# Tuning a nanobody against a BrnT family toxin

The target was a BrnT family toxin from Alphaproteobacteria, and the binder was a 125-residue nanobody. All structures and outcomes here were predicted by computer, and none was tested in the laboratory.

Target sequence: MEFEWDENKRLANIAKHGIDFRIAITVFLAPAALRRSDRNEERWITIGPVRHRLVAVVWTPRGEAKRIISARPARPDEREDYARHVGGHPVG

Starting design: DVQLVESGGGLVQPGGSLRLSCAASGFTFSNYVMGWFRQAPGKEREFIGAISPDGRIKYYAISERGRFTISRDNSKNTLYLQMNSLRPEDTAVYYCAAIDSAKLWEDDSDGYEYWGQGTLVTVSS

Folding the sequences together gives this model.
């Protein structure tokens, strides 16, 4: 799996949300909920566990890589999507 | 006694390619996330990219846009950086660095634990 991001955005995301993109990409290693969030281009939100909480990771495809745009705490409706999708393994 | 020793730097013409190596010793290489950084004269150190302990996950700074490829060979305790389509603005000292993957996950890391001394890459016609 390959990822990319703007380093200044990674630092800004830590300042704003307390979430490092280097850790947020672990959301892709376990079952996760997926949502389209298109803007001017194809854009997705992946919702799943990162460390000890549910995180929404916003990304867009770039060839074989995923470009990470932002990572934030999951919203209530996104938490519900996650629970429905993975159905029976609560995130600790 | 940890060592990271970069090699493969030198003078190259624009559009050329170089492959940098980083030989590691004194720690269990396969437990570490390995990264490449560079520092151009008068500039702050810049992250290039990193590779997971097993080599299956790679992440890159966007500014390199597919010109650079990170790889590792755990049987040789060696990290690599393949650099293609080199430009004068790629002129810098290139460093390899290591962080224990467990420390990266604990969110208390001050950054990479071990650093090489660097290898100079000069891109000039």
């Amino acid at each position: 799996m390959e990822f990319e991001w703007d380093e200044n955005k990674r630092l800004a995301n830590i300042a704003k949300h307390g979430i490092d993109f280097r850790i947020a990409i672990t959301v892709f290693l376990a079952p996760a909920a997926l949502r389209r969030s298109d803007r001017n281009e194809e854009r997705w939100i992946t919702i799943g566990p990162v460390r000890h909480r549910l995180v929404a990771v916003v990304w867009t495809p770039r060839g074989e890589a995923k470009r990470i745009i932002s990572a934030r705490p999951a919203r209530p409706d996104e938490r519900e999507d996650y629970a429905r999708h993975v159905g029976g393994h609560p995130v600790g | 006694d940890v060592q990271l020793v970069e090699s493969g730097g030198g003078l190259v013409q624009p559009g050329g390619s170089l492959r940098l190596s980083c030989a590691a010793s004194g720690f269990t290489f396969s437990n570490y996330v390995m990264g490449w950084f560079r520092q151009a004269p008068g500039k702050e150190r810049e992250f290039i990219g990193a590779i997971s302990p097993d080599g299956r996950i790679k992440y890159y700074a966007i500014s390199e846009r597919g010109r650079f490829t990170i790889s590792r060979d755990n049987s040789k305790n060696t990290l690599y950086l393949q650099m293609n389509s080199l430009r004068p603005e790629d002129t810098a000292v290139y460093y390899c660095a290591a962080i224990d993957s467990a420390k990266l996950w604990e969110d208390d890391s001050d950054g990479y634990e071990y650093w090489g001394q660097g290898t100079l890459v000069t891109v000039s016609s």

Numbering runs sequentially along each chain, with no antibody scheme applied.

The starting design sat against the toxin's N-terminal strand. Nanobody residues Arg56, Lys58, Tyr60 and Ile62, running from CDR2 into the framework, made backbone hydrogen bonds along toxin Met1, Phe3 and Trp5. Between them, the binder's Ile57 and Tyr59 packed around toxin Phe3. CDR3 covered a second patch, where its Leu104 and Trp105 lay on toxin Ile23 and its Asp107 formed a salt bridge with toxin Arg51.

Each mutant carried two swaps in the nanobody and was compared with the reference, meaning the best design so far.

## 1. Y59Q and D107A

Y59Q with D107A was predicted to bind far worse than the starting design. Tyr59 had rested against toxin Phe3, Trp5 and Arg22, and Asp107 had paired with toxin Arg51. The mutant gave up both an aromatic ring and a charge, but it could not be placed reliably on the toxin, so the cause stayed uncertain.

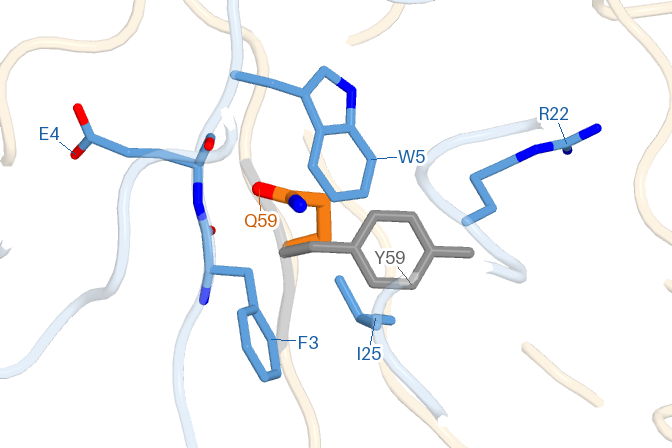
Y59Q laid onto the reference pose near toxin Phe3, Trp5 and Arg22, with the old side chain gray, the new one orange and target residues blue. Here and below, any dashes link polar atoms that lie close in one sampled model; only those that persist from model to model count as bonds in the text.

## 2. L104F and D107L

The mutant carrying L104F and D107L came out behind in the prediction. Leu104 had touched toxin Ile23 and made a backbone hydrogen bond to toxin Arg51, whereas Phe104 leaned on toxin Arg22. Leu107 lost the salt bridge and only grazed toxin Asp20. The added hydrophobic surface apparently did not repay the lost contacts.

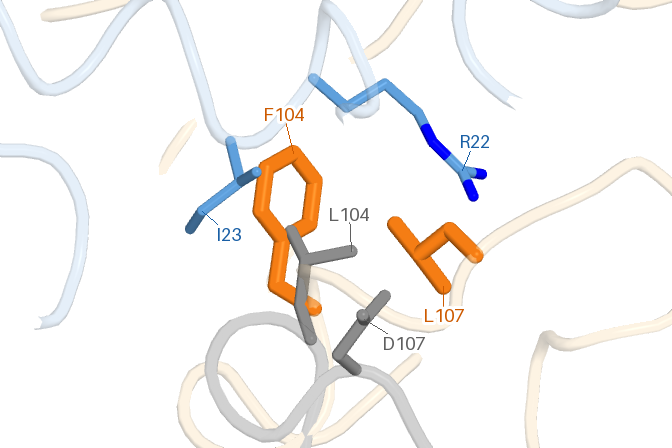
L104F and D107L near toxin Arg22 and Ile23, with the old binder laid onto the new pose.

## 3. W105Y and E106Y

Together, W105Y and E106Y were computed to be strongly unfavorable. Trp105 had covered toxin Ile23 and Thr26, while Glu106 had hardly reached toxin Arg51. No dependable pose emerged, though tyrosine's smaller ring may have covered that helix less well than tryptophan's.

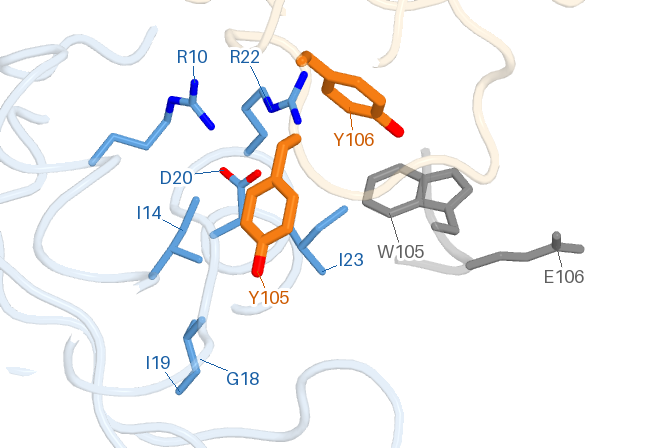
W105Y and E106Y laid onto the reference pose near toxin Asp20, Arg22 and Ile23.

## 4. I57M and Y59R

Swapping in I57M and Y59R was predicted to impair binding severely. Ile57 had nestled against toxin Phe3 and Leu29. The new arrangement was unresolved, but Arg59 would bring a positive charge close to toxin Arg22, a plausible source of repulsion.

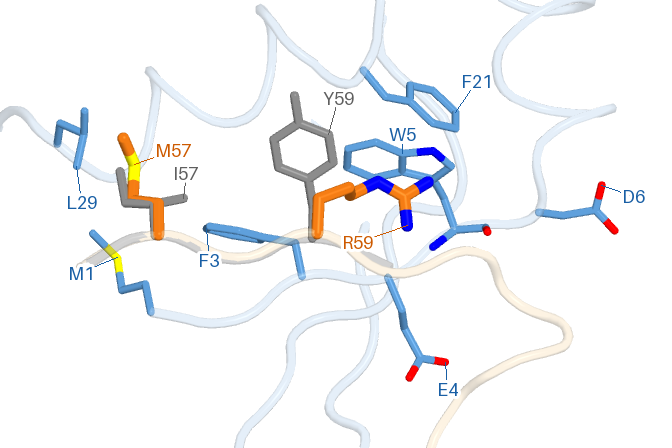
I57M and Y59R laid onto the reference pose near toxin Phe3, Trp5 and Leu29.

## 5. I57G and W105Y

I57G with W105Y was predicted to destabilize the complex greatly. Glycine left no side chain to meet toxin Phe3 and Leu29, and tyrosine shrank the ring facing toxin Ile23. Both patches may have suffered, although there was no trustworthy pose to confirm it.

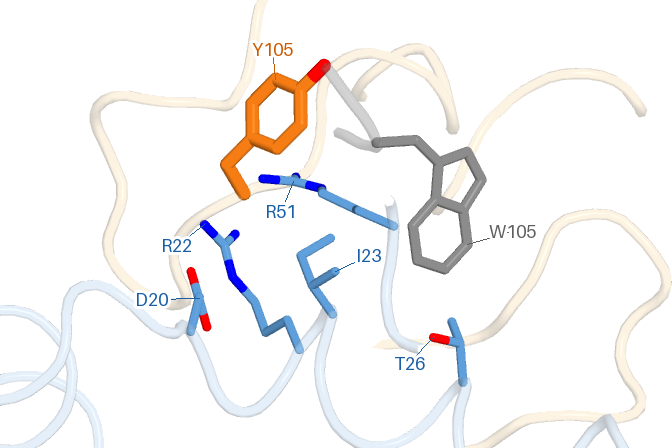
W105Y laid onto the reference pose near toxin Ile23, Thr26 and Arg51.

## 6. I57Y and E106F

The pair I57Y and E106F came out far behind in the prediction, with no convincing placement. Tyrosine may have been too bulky for the space Ile57 had filled beside toxin Phe3 and Leu29. Its effect could not be separated from that of replacing the peripheral Glu106 with a hydrophobic ring.

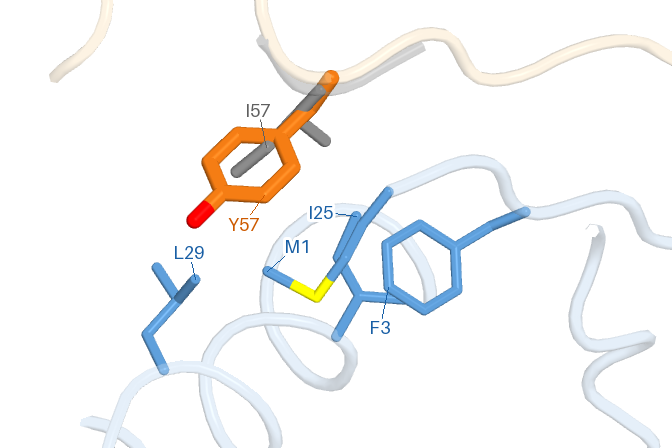
I57Y laid onto the reference pose among toxin Met1, Phe3, Ile25 and Leu29.

## 7. Y59P and L104F

With Y59P and L104F, the nanobody was predicted to bind much worse. Its contacts could not be assigned. Proline removed the ring that had met toxin Phe3 and Trp5 and could also have distorted the paired strand, while phenylalanine added bulk where Leu104 had met toxin Ile23.

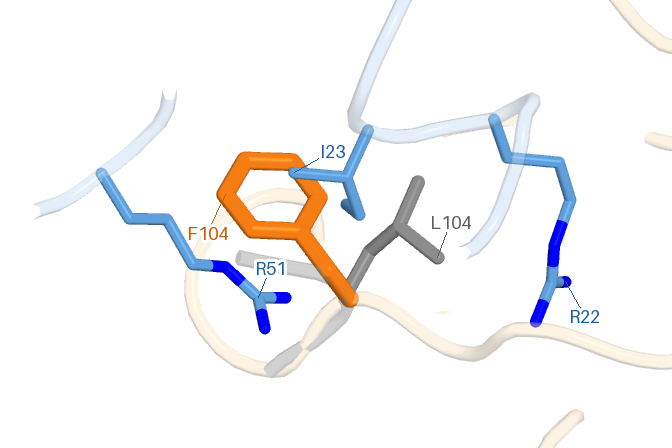
L104F laid onto the reference pose near toxin Arg22, Ile23 and Arg51.

## 8. R56M and I57Y

Combining R56M and I57Y was computed to be highly unfavorable, and gave no reliable pose. Arg56 had bonded to toxin Met1 through its backbone, which methionine could in principle also do. Suspicion therefore fell again on crowding by Tyr57, though that swap was never tested alone.

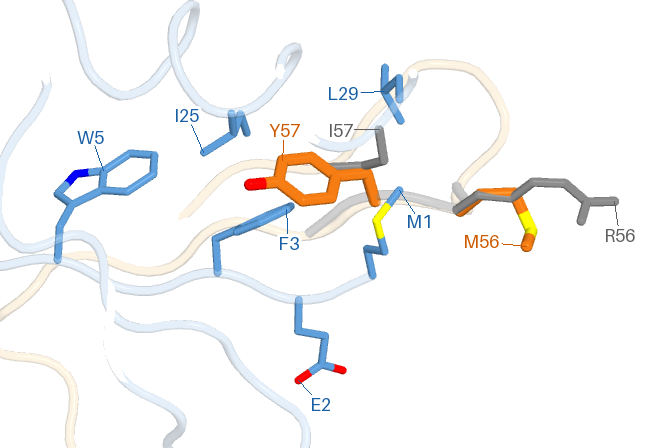
R56M and I57Y laid onto the reference pose near toxin Met1, Phe3 and Leu29.

## 9. I57L and D107S

I57L with D107S was predicted to improve binding, and this mutant replaced the starting design as the reference. Leu57 kept the contacts with toxin Phe3 and Leu29 and added toxin Met1, Ile25 and Thr26. Leucine branches one carbon farther from the backbone than isoleucine, which may have fitted this largely hydrophobic site better. Binder Arg56 also settled against toxin Leu29.

There were losses too. Ser107 made no lasting contact, so the salt bridge was gone. Binder Tyr60 lost its backbone bond to toxin Trp5, and binder Trp105 slipped off toxin Thr26.

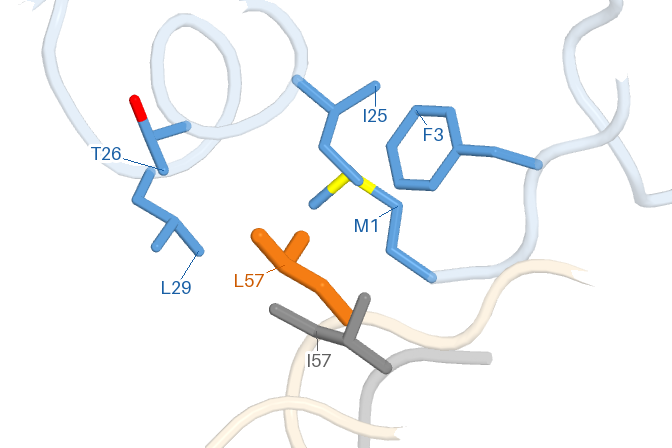
I57L among toxin Met1, Phe3, Ile25, Thr26 and Leu29.

## 10. S107N and S109T

The mutant carrying S107N and S109T came out ahead in the prediction and became the reference. Asn107 just brushed toxin Arg51, and Thr109 lost the backbone hydrogen bond that Ser109 had made to toxin Arg22. These local changes did not explain the gain. A new hydrogen bond from binder Arg65 to the backbone of toxin Arg62 may have contributed.

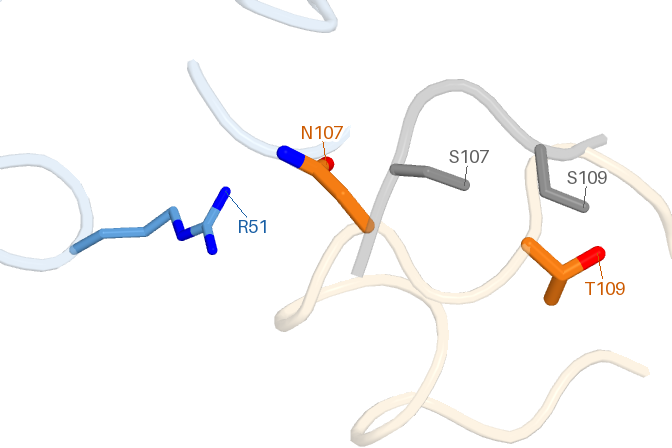
S107N and S109T shown with toxin Arg51.

## 11. R56I and W105T

Together, R56I and W105T were predicted to destabilize the complex. Ile56 kept the backbone bond to toxin Met1 but lost the packing against toxin Leu29. In the current reference, Trp105 lay across toxin Ile23, Thr26 and Arg51, with a backbone hydrogen bond to the last. Thr105 only skimmed toxin Asp20, Ile23 and Arg51, and was probably too small for that surface. New contacts from binder Asp108 to toxin Arg22 and from binder Thr109 to toxin Leu11 did not compensate.

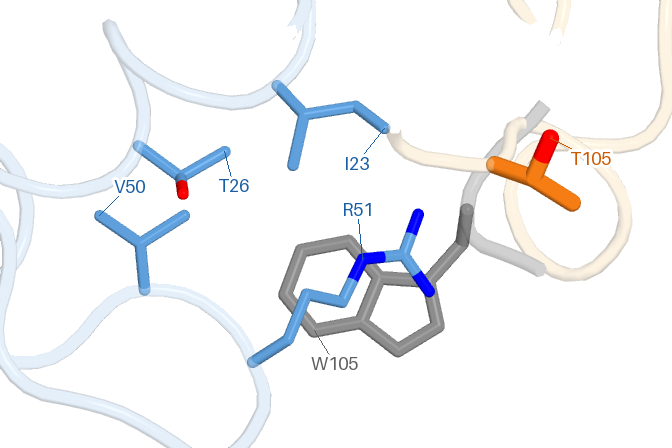
W105T near toxin Ile23, Thr26, Val50 and Arg51.

## 12. S101Y and N107G

Combining S101Y and N107G was computed to be favorable, and both swaps passed into the reference. Tyr101 lightly touched toxin Thr26, where serine had made no steady contact. Gly107, like the asparagine before it, only grazed toxin Arg51. Such faint contacts explained little, although glycine might have eased the loop's conformation.

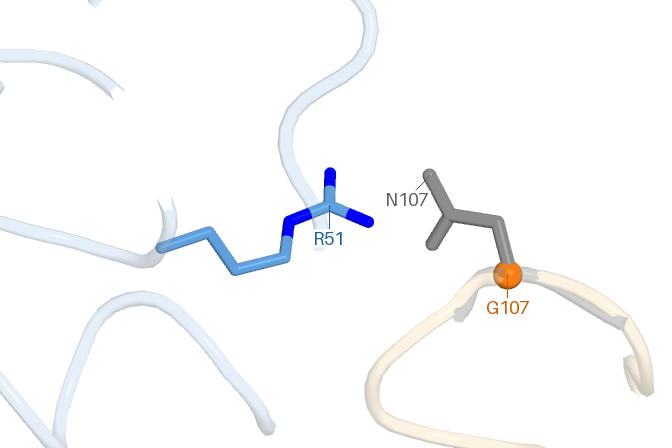
N107G shown with toxin Arg51.

## 13. G107L and T109N

With G107L and T109N, the nanobody was predicted to bind worse. Leu107 left toxin Arg51 and packed against toxin Gly18, while Asn109 stayed as marginal to toxin Arg22 as threonine had been. Both mutants containing Leu107 had now fallen behind, suggesting that a bulky hydrophobic side chain suited this spot poorly, even when it found a contact.

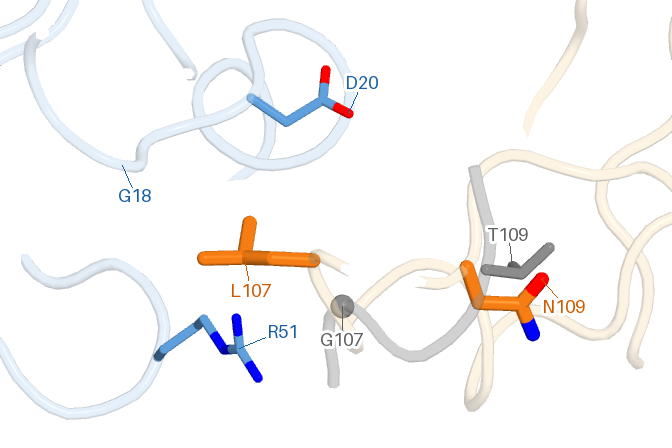
G107L and T109N shown with toxin Gly18, Asp20 and Arg51.

## 14. L57I and D110G

The pair L57I and D110G came out far behind in the prediction. Ile57 reached only toxin Phe3 and Leu29, giving up Met1, Ile25 and Thr26. Binder Arg56 and Lys58 also lost their packing against toxin Leu29 and Glu2, respectively, although binder Thr109 gained toxin Ile14. Position 110 barely met toxin Arg22 before or after. The changes around position 57 mirrored mutant 9 and strengthened the case for leucine, but D110G may have shared the blame.

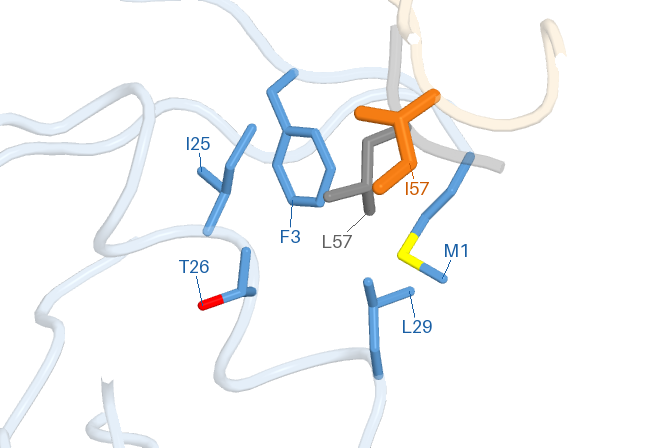
L57I among toxin Met1, Phe3, Ile25, Thr26 and Leu29.

## 15. R56Y and K58T

Swapping in R56Y and K58T was predicted to impair binding sharply. Arg56 and Lys58 had hydrogen-bonded to the toxin's first strand while resting against toxin Leu29 and Glu2. A rigid ring and a short branched side chain may have been poor substitutes for these long, flexible ones, but no credible pose was available to show it.

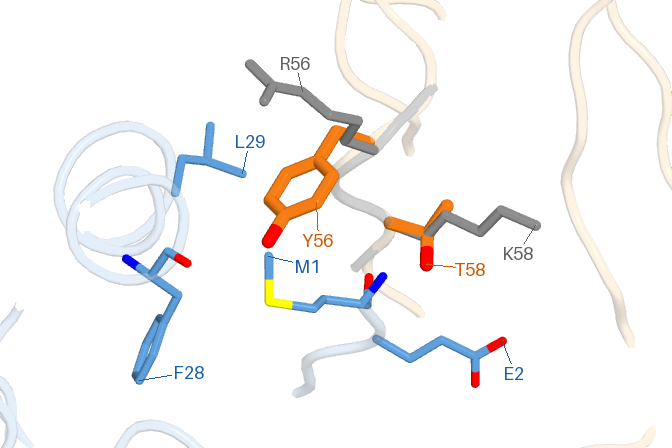
R56Y and K58T laid onto the reference pose near toxin Met1, Glu2 and Leu29.

## 16. R56W and K58R

R56W with K58R was computed to be unfavorable. The backbone bonds at both positions survived, and Arg58 added a salt bridge to toxin Glu2. However, Trp56 lost the contact with toxin Leu29, and binder Leu57 no longer reached toxin Thr26. The lost packing seemed to outweigh the new charge pair.

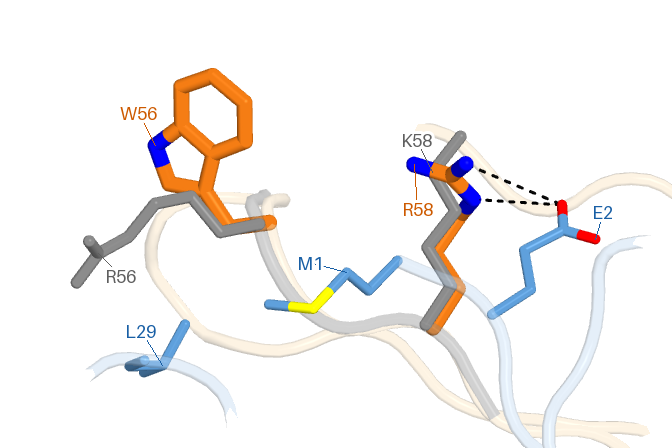
R56W and K58R near toxin Met1, Glu2 and Leu29.

## 17. L104R and E113D

Together, L104R and E113D were predicted to destabilize the complex greatly. Leu104 had lain against toxin Arg22 and Ile23, whereas Glu113 had made no steady contact. The mutant could not be positioned with confidence, but a positive charge beside toxin Arg22 seemed the likelier problem.

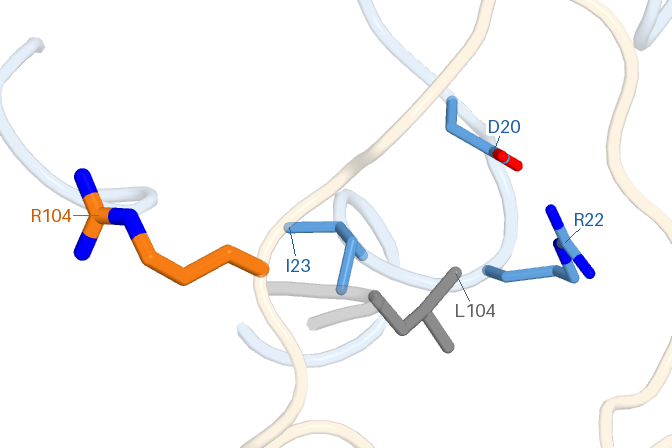
L104R laid onto the reference pose near toxin Asp20, Arg22 and Ile23.

## What this target wants from a binder

The best design overall was mutant 12, which differed from the start by I57L, S101Y, D107G and S109T. It was predicted to bind far better than the starting design, with a confidently modelled interface.

Final design: DVQLVESGGGLVQPGGSLRLSCAASGFTFSNYVMGWFRQAPGKEREFIGAISPDGRLKYYAISERGRFTISRDNSKNTLYLQMNSLRPEDTAVYYCAAIDYAKLWEGDTDGYEYWGQGTLVTVSS

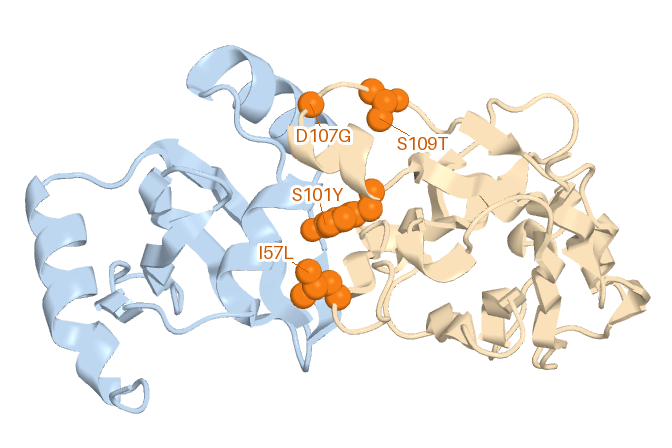
The final complex, with the toxin pale blue, the nanobody pale orange and the side chains that differ from the start as orange spheres.

The predictions favored a binder that paired its backbone with toxin Met1 and Phe3 through positions 56, 58 and 60, then filled the adjacent surface closely. That meant leucine at 57 between the toxin's strand and helix, tyrosine at 59 against toxin Phe3, Trp5 and Arg22, and the long, flexible Arg56 and Lys58 alongside. Framework residues Ile62 and Arg65 extended the interface around toxin Glu4, with Arg65 forming a salt bridge to it.

In CDR3, the predictions favored aliphatic Leu104 and the broad ring of Trp105 over toxin Ile23. A small residue served at 107, whose original salt bridge appeared dispensable.

Because the swaps came in pairs, each single-position preference remained an inference. The computed results argued against glycine or an aromatic ring at binder position 57, losing the ring at 59, arginine or phenylalanine at 104, a smaller side chain at 105, and leucine at 107. Close packing appeared to count for more than extra bulk or an additional salt bridge.